# Designing an antibody against an ESX-1 secretion-associated protein

The target is an ESX-1 secretion-associated protein from Streptomyces. Its site joins two separate stretches of sequence, whose helices and loops present aromatic rings, charged side chains and exposed backbone.

Target sequence: MTNANPTDLAGKAAEAVRNLNHATQAAKGNLIYPGDAYKVVASLRTLTQRLPQSFDQLSGFLGTLVKTGAVTADYGAPGDHLAEARSALASAAIITQTLTEHLDRTHNALAPLGWSGPLPDDDHDL

Starting antibody Fv: VH: QVQLQQPGAELVMPGASVKLSCKASGYTFTGYRMHWVKQRPGEGLEWIGEIYPGRGVTNDNQKFKGKATLTVDKSSSTAYMQLSSLTSEDSAVYYCARDRGRGYLADSMAYWGQGTSVTVSS VL: DIQMTQSPSSLSASLGGKVTITCKASQDVEKFLAWYQHKPGKGPRLLIHYASKLAPGIPSRFSGSGSGRDYSFSISNLEPVDIATYYCLQDFSDPTFGAGTKLELK

Co-folded model of the target and the binder:
Amino acid sequence: MTNANPTDLAGKAAEAVRNLNHATQAAKGNLIYPGDAYKVVASLRTLTQRLPQSFDQLSGFLGTLVKTGAVTADYGAPGDHLAEARSALASAAIITQTLTEHLDRTHNALAPLGWSGPLPDDDHDL
Amino acid sequence: QVQLQQPGAELVMPGASVKLSCKASGYTFTGYRMHWVKQRPGEGLEWIGEIYPGRGVTNDNQKFKGKATLTVDKSSSTAYMQLSSLTSEDSAVYYCARDRGRGYLADSMAYWGQGTSVTVSS
Amino acid sequence: DIQMTQSPSSLSASLGGKVTITCKASQDVEKFLAWYQHKPGKGPRLLIHYASKLAPGIPSRFSGSGSGRDYSFSISNLEPVDIATYYCLQDFSDPTFGAGTKLELK
């Protein structure tokens, strides 16, 4: 049994978003119905819902480092750097909750939409 | 009246290829994704892939990569699926199906052909 | 791929009775869950889409419910024409079907 590497997992999440940006380019033709966008937004909302836990767990780890007395710094006090990092992670968790709320709004606005046929010039793109 | 017409049966030799057709009528062919679904005797339904005829863009089940190739002929409003390197595992009924279209995000396969029964002789 | 676990694999029920079939998804499918009736020699027939919405022309004795990963489908006041195999389908991602439930009348 192999534990997952947190650095690798975070890097894979970033790569997945880059691939999403490429796949959603207009020239790719992958987005056709409103439902195509709805499903992507639903998954992005799930992504943002999960981020606060990662921020909180990283902050908790940094808190344990304060207690060790083993952290050094090239300038200033190690405890001040750790406190600033933890404060920034707390703010990131709050901001991510607001981001999730906006993705919920997008999701709700799309839900009643339907589709009734092709775009006017769809045949010309091929 | 949306209709998807498929031939009833195909008898083919192992190792050969077959090209199944699905002729659409009663709607704008290029406006909706077309799906293909497999059912082996006594088994359930399995999604093969989809094609958007307006742009020819496909999304295929990885299980069928290299086995099934989806195409369209816009001028005849016909979707095709080519099955290559046929084996007995490919003996099945193959359906085409169109997305629903209206309300609640236009998805779900709503209009189905009657299926083509493919038999790969031994 | 999202796996759909459909239960039971078969059912026997009496005319006029009620049956319930369930599907569980391996992840949240956001109510992109449909129910189909399949009879031999015919294409599948869409009964329910978006977990609970009746397709056009489908009698109200068919119903669906659920959210997240857990979905249910019921037929009340069973009729002989309801003898068929029933499938769930998720199409939140690449579509996947449940294994099916074969309904027979006693």
């Amino acid at each position: 049994m192999t534990n997952a590497n947190p650095t690798d997992l975070a890097g894979k999440a970033a790569e997945a978003v880059r691939n999403l940006n490429h796949a959603t380019q207009a020239a790719k033709g992958n987005l056709i119905y409103p439902g195509d966008a709805y499903k992507v937004v639903a998954s992005l909302r799930t992504l943002t819902q999960r981020l606060p836990q990662s921020f909180d767990q990283l902050s908790g780890f940094l808190g344990t480092l304060v207690k060790t007395g083993a952290v050094t710094a090239d300038y200033g006090a190690p405890g001040d750097h750790l406190a600033e990092a933890r404060s920034a992670l707390a703010s990131a968790a709050i901001i991510t909750q607001t981001l999730t709320e906006h993705l919920d709004r997008t999701h709700n606005a799309l839900a009643p939409l339907g589709w009734s046929g092709p775009l006017p010039d769809d045949d010309h793109d091929l | 009246q949306v209709q998807l017409q498929q031939p009833g049966a195909e008898l083919v030799m192992p190792g050969a290829s077959v090209k199944l057709s699905c002729k659409a009528s009663g709607y704008t062919f290029t406006g909706y994704r077309m799906h293909w679904v497999k059912q082996r005797p006594g088994e359930g339904l399995e999604w093969i892939g989809e094609i958007y005829p307006g742009r020819g863009v496909t999304n295929d089940n990885q299980k069928f990569k290299g086995k099934a190739t989806l195409t369209v002929d816009k001028s005849s409003s016909t979707a095709y699926m080519q099955l290559s390197s046929l084996t007995s595992e490919d003996s099945a009924v193959y359906y085409c199906a169109r997305d629903r279209g209206r309300g609640y995000l236009a998805d779900s396969m709503a209009y189905w052909g009657q299926g083509t029964s493919v038999t790969v002789s031994s | 791929d999202i796996q759909m676990t459909q239960s039971p694999s078969s059912l026997s029920a009496s005319l006029g009775g009620k049956v319930t079939i369930t599907c569980k998804a391996s992840q949240d499918v956001e109510k992109f869950l449909a129910w189909y009736q399949h009879k031999p020699g015919k294409g599948p027939r869409l009964l329910i889409h978006y977990a609970s919405k009746l397709a056009p022309g489908i009698p109200s004795r068919f119903s669906g419910s659920g959210s997240g990963r857990d979905y249910s489908f019921s037929i009340s006041n069973l009729e002989p024409v309801d003898i068929a195999t029933y499938y769930c389908l998720q199409d939140f991602s690449d579509p996947t079907f449940g294994a099916g439930t074969k309904l027979e009348l006693k």

All structures and outcomes here come from computation rather than measurement. Numbering runs sequentially along each chain, with no antibody scheme. Antibody residues are marked heavy or light, and all others belong to the target. Each candidate is made from, and compared with, the incumbent, the best design so far.

1. What does heavy R102Y in CDR-H3 do together with light F32Y in CDR-L1? Computed binding goes down sharply. In the incumbent, heavy R102 only grazes target W115, while light F32 rests against Y38 and K39. The candidate cannot be placed reliably on the target, so contacts do not show which edit does the harm.

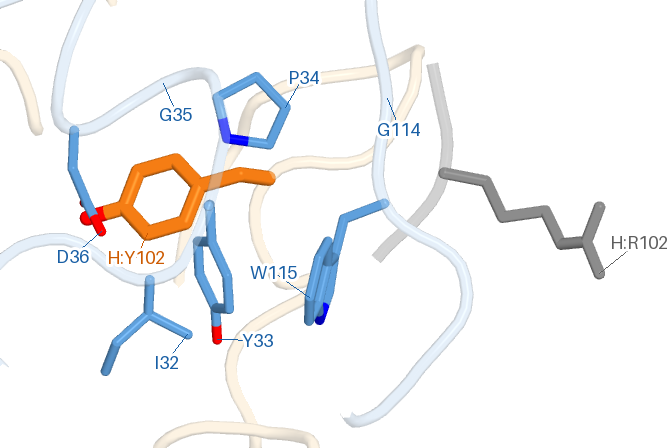
Heavy R102Y is overlaid on the earlier pose near target Y33, D36 and W115, with the old side chain gray, the new one orange and target residues blue. Only one of the repeated predictions is pictured each time, with dashes for its possible hydrogen bonds; the text counts only contacts that most of the models share.

2. How does heavy Y32Q in CDR-H1 fare? It is predicted to bind far worse. The tyrosine lies against target W115, S116 and G117 and hydrogen-bonds to the backbone of the last two. Glutamine yields no dependable pose, suggesting that a flexible polar side chain cannot stand in for the ring.

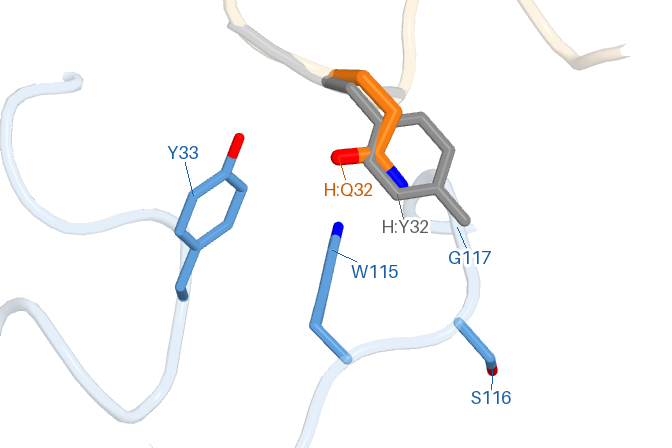
Heavy Y32Q is overlaid on the earlier pose beside target W115, S116 and G117.

3. What follows from heavy G103Q in CDR-H3? Computed binding goes up, and this candidate becomes the incumbent. Glycine brushes target L113 and G114, and glutamine only brushes G114 and W115, so local contacts explain little. The benefit may lie elsewhere: although some contacts are lost, heavy T30 gains a hydrogen bond to D122, and heavy R55 bonds to the backbone of G29 and L31.

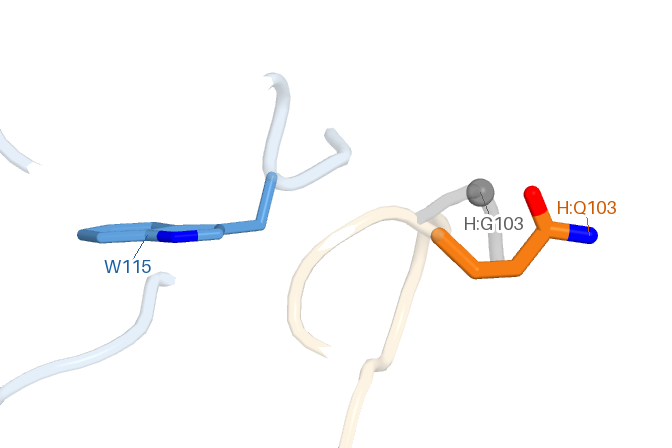
Heavy G103Q appears near target W115, with the old binder overlaid on the new pose.

4. What happens with heavy Y104V/L105H, further along CDR-H3? The candidate is predicted to bind better, and both edits carry forward. Heavy Y104 lay against target P112 and L113, whereas valine nestles among P34, G35, Y38, A111 and L113 and forms a backbone-to-backbone hydrogen bond with L113. Histidine keeps leucine's contact with Y38 and adds a hydrogen bond to it. A compact branched side chain seems to suit this largely nonpolar patch, though neither edit is tested alone.

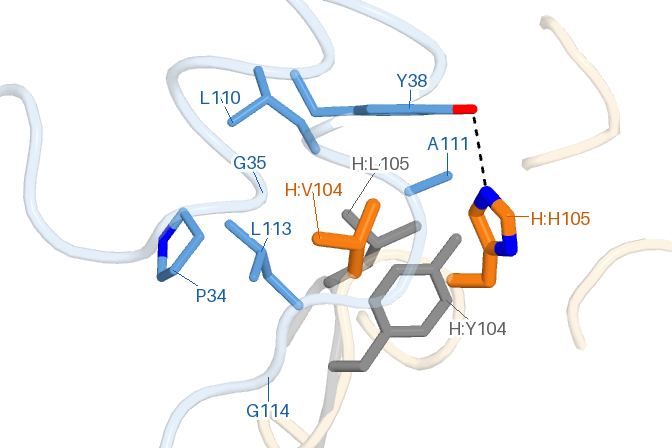
Heavy Y104V/L105H is shown with target P34, G35, Y38, A111 and L113.

5. How does heavy G31I/R55F, spanning CDR-H1 and CDR-H2, compare? Computed binding goes down steeply. Heavy G31's backbone bond to target W115 gives way to an isoleucine contact with G117. Phenylalanine touches G29 and I32 but cannot reproduce arginine's salt bridge to D122 or its bonds to the backbone of G29 and L31. The pose shifts, perhaps because these polar anchors are gone.

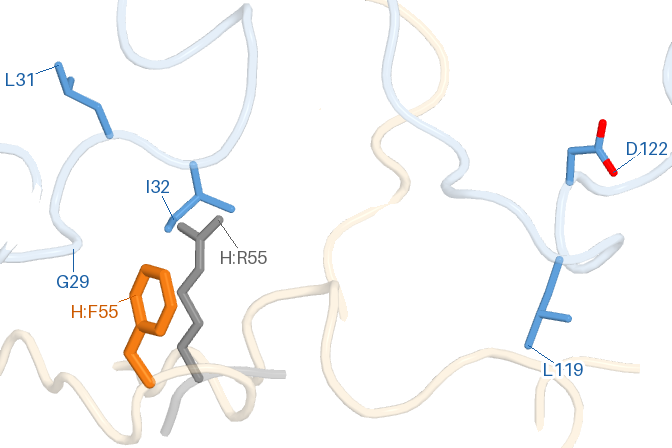
Heavy R55F is shown with target G29, L31, I32 and D122.

6. What comes of heavy T30Y/Y52R in the same two loops? This pair is predicted to bind much worse. The new tyrosine meets target P118, replacing threonine's hydrogen bond to D123. Heavy Y52 contacted I32 and D122, while arginine turns to N30 and the G29 backbone. Heavy R55 also loses its salt bridge, so weaker engagement of the acidic D122 and D123 may contribute.

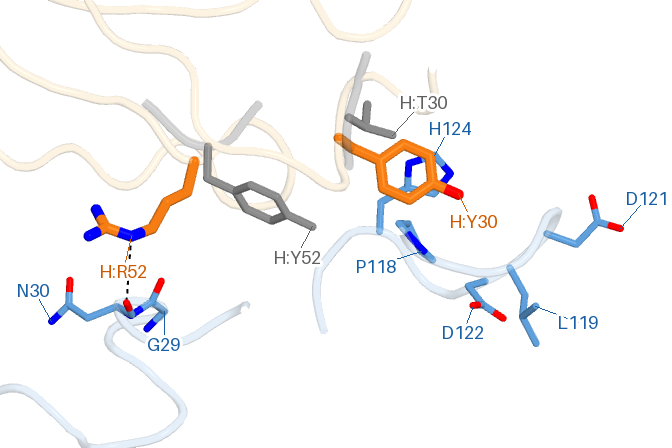
Heavy T30Y/Y52R appears with target G29, N30, P118 and D122.

7. Where does heavy H105Y/D107L in CDR-H3 lead? Computed binding goes down. Histidine's packing and hydrogen bond with target Y38 disappear, and tyrosine finds no lasting partner. Leucine contacts Y33, G35 and K39, where aspartate only skimmed K39. That added packing apparently fails to compensate, as the pose moves and heavy Y52 and heavy R55 let go of D122.

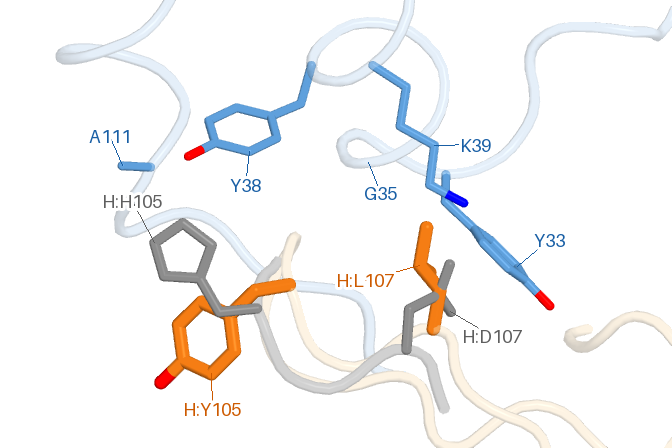
Heavy H105Y/D107L is shown with target Y33, G35, Y38 and K39.

8. What is the effect of light E30G in CDR-L1? The candidate is predicted to bind far worse. Glutamate rests on target A42 and forms a salt bridge with R45, whereas glycine holds no consistent contact. Heavy-chain contacts with D122 also vanish. Since the edit stands alone, it suggests that an acidic side chain opposite R45 is valuable.

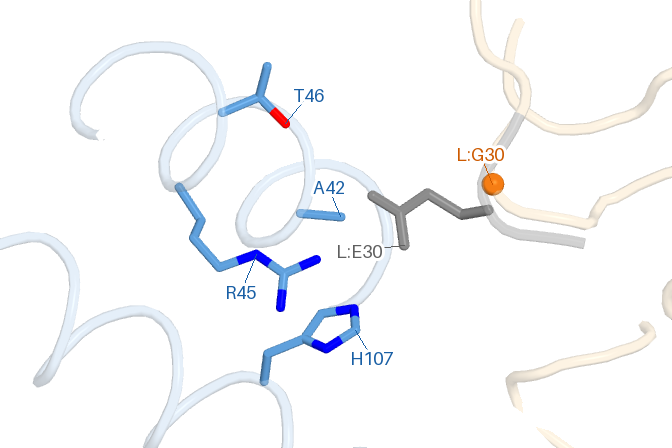
Light E30G appears with target A42, R45, T46 and H107.

9. What about heavy H105V in CDR-H3 with light F92Y in CDR-L3? Together they bring computed binding down. Valine still touches target Y38 but lacks histidine's hydrogen bond. Light F92 lay against K39 and A42; tyrosine keeps the K39 contact and bonds to S43 and the K39 backbone. New hydrogen bonds therefore need not mean a gain, and either edit could be responsible.

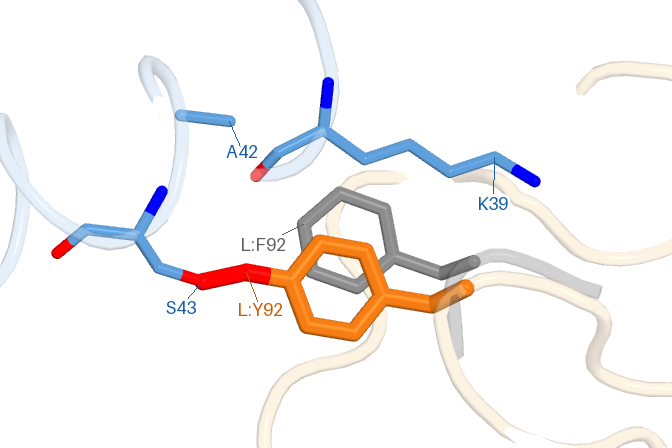
Light F92Y is shown with target K39, A42 and S43.

10. How does restoring leucine with heavy H105L fare alongside light Y50M in CDR-L2? The result is predicted to bind worse. Leucine sits against target Y38 and A111 without the hydrogen bond to Y38, and methionine loses light Y50's faint contact with that residue. Every replacement of heavy H105 so far removes this bond, which hints that it matters, although each comes with a second edit.

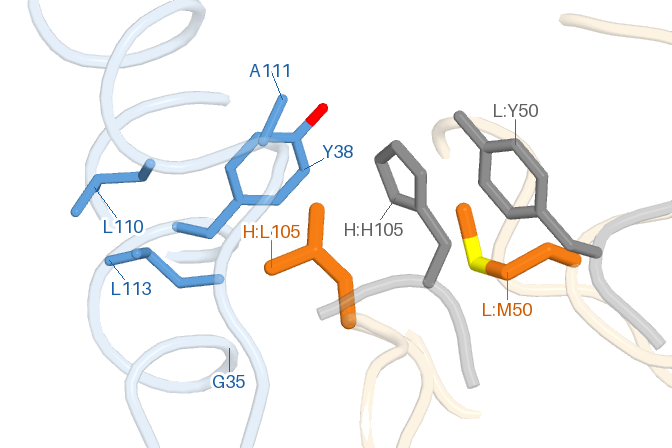
Heavy H105L and light Y50M appear with target Y38, A111 and L113.

11. What does heavy Y32F/D99I, in CDR-H1 and CDR-H3, bring? Computed binding goes up, making this the new incumbent. Isoleucine packs against target Y33, where aspartate offered a hydrogen bond. Phenylalanine, like the tyrosine just before it, only grazes Y33, but it retains the ring that glutamine lacked. Heavy G31 and heavy Y52 also gain contacts with Y33, and heavy R102 bonds to the G117 backbone. A more nonpolar enclosure for Y33 may explain the joint gain.

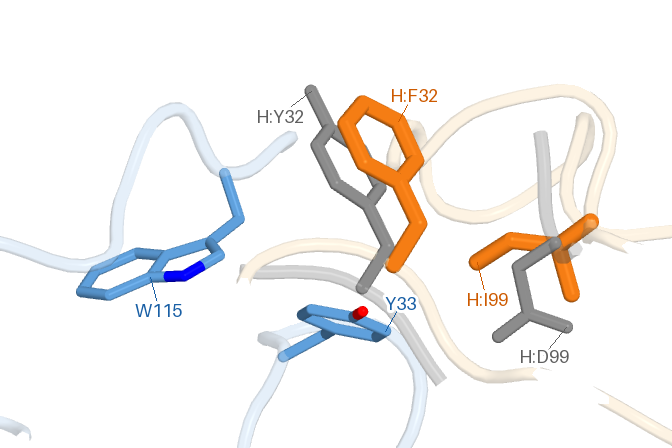
Heavy Y32F/D99I is shown with target Y33 and W115.

12. How does heavy Y52W/V104G, in CDR-H2 and CDR-H3, turn out? It is predicted to bind much worse. Tryptophan contacts target G29 and I32, where tyrosine covered I32 and Y33. Glycine merely skims A111, P112 and L113, giving up valine's broad packing and backbone bond. The pose shifts, plausibly because that patch is vacated and the loop loosened, though tryptophan may share the blame.

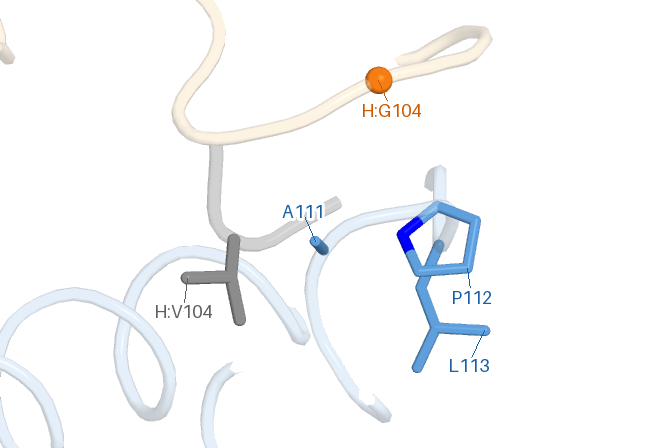
Heavy V104G appears near target A111, P112 and L113, with the old binder overlaid on the new pose.

13. What if the pairing is heavy G31V/Y52W, in CDR-H1 and CDR-H2? Computed binding goes down by a wide margin. Valine preserves glycine's backbone bond to target Y33 and adds contact with L119. Tryptophan keeps I32 but trades Y33 for L119. Both tryptophan candidates lose this position's packing against Y33, so the larger ring may fit poorly, though neither isolates it.

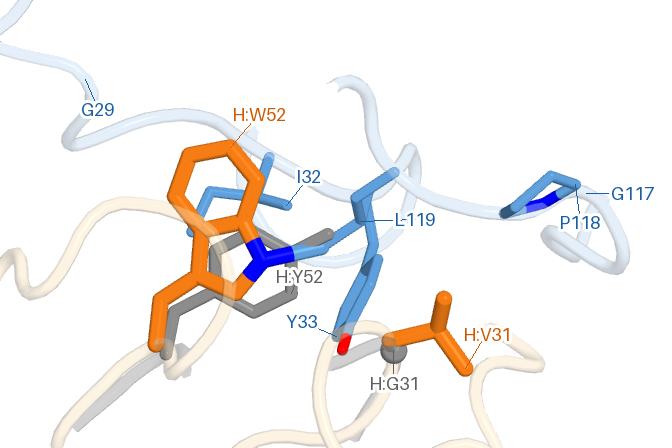
Heavy G31V/Y52W is shown with target I32, Y33 and L119.

14. What does heavy Y52F in CDR-H2 do alone? Computed binding is essentially unchanged, and the incumbent stays. Phenylalanine covers target I32 and Y33 just as tyrosine does, suggesting that the hydroxyl is dispensable in this design.

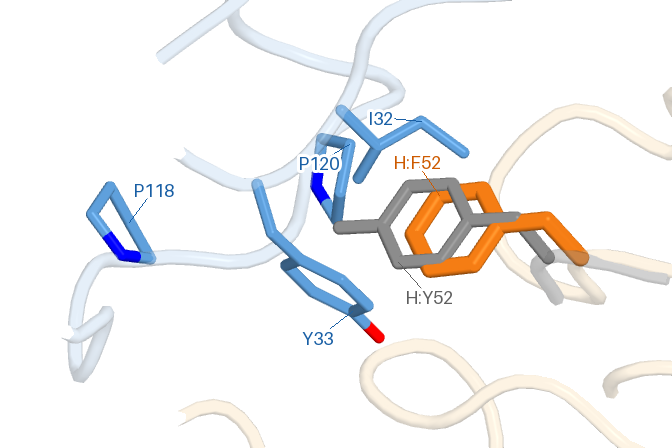
Heavy Y52F appears with target I32, Y33, P118 and P120.

The best design overall is candidate 11, which carries heavy Y32F/D99I/G103Q/Y104V/L105H and an unchanged light chain. It is predicted to bind far better than the start, and its interface is modelled with confidence.

Final sequences: VH: QVQLQQPGAELVMPGASVKLSCKASGYTFTGFRMHWVKQRPGEGLEWIGEIYPGRGVTNDNQKFKGKATLTVDKSSSTAYMQLSSLTSEDSAVYYCARIRGRQVHADSMAYWGQGTSVTVSS VL: DIQMTQSPSSLSASLGGKVTITCKASQDVEKFLAWYQHKPGKGPRLLIHYASKLAPGIPSRFSGSGSGRDYSFSISNLEPVDIATYYCLQDFSDPTFGAGTKLELK

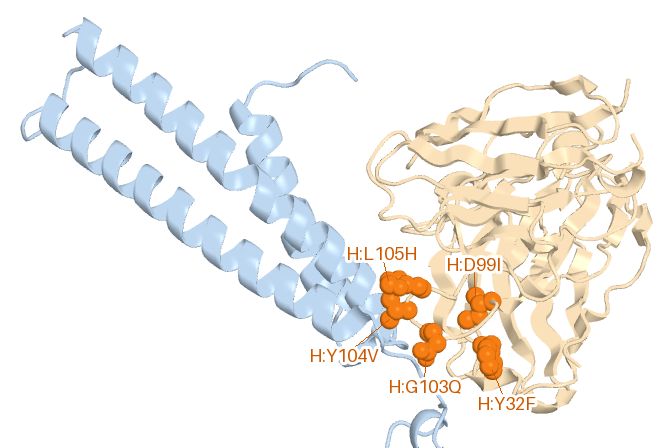
The whole final complex shows the target in pale blue and the binder in pale orange, with side chains that differ from the start as orange spheres.

The predictions favor a binder that surrounds target Y33, using a six-membered aromatic ring at heavy 52, a nonpolar side chain at heavy 99, and heavy R102, which also bonds to the backbone of W115 and G117. They favor glutamine over glycine at heavy 103, a compact hydrophobic residue at heavy 104 between P34, Y38 and L113, and histidine at heavy 105 to bond with Y38. Light F32 and light F92 add aromatic packing around K39.

Complementary charges complete the modelled interface: light E30 pairs with R45, heavy D107 with K39, heavy R33 with D36, heavy R55 with D122, and heavy K74, in the framework, with D123.

The clearest things to avoid are glycine at light 30 and glutamine at heavy 32. With less certainty, because the edits come in pairs, the predictions also disfavor tryptophan or arginine at heavy 52, branched side chains at heavy 31, glycine at heavy 104, and giving up the polar contacts of heavy R55 or heavy H105.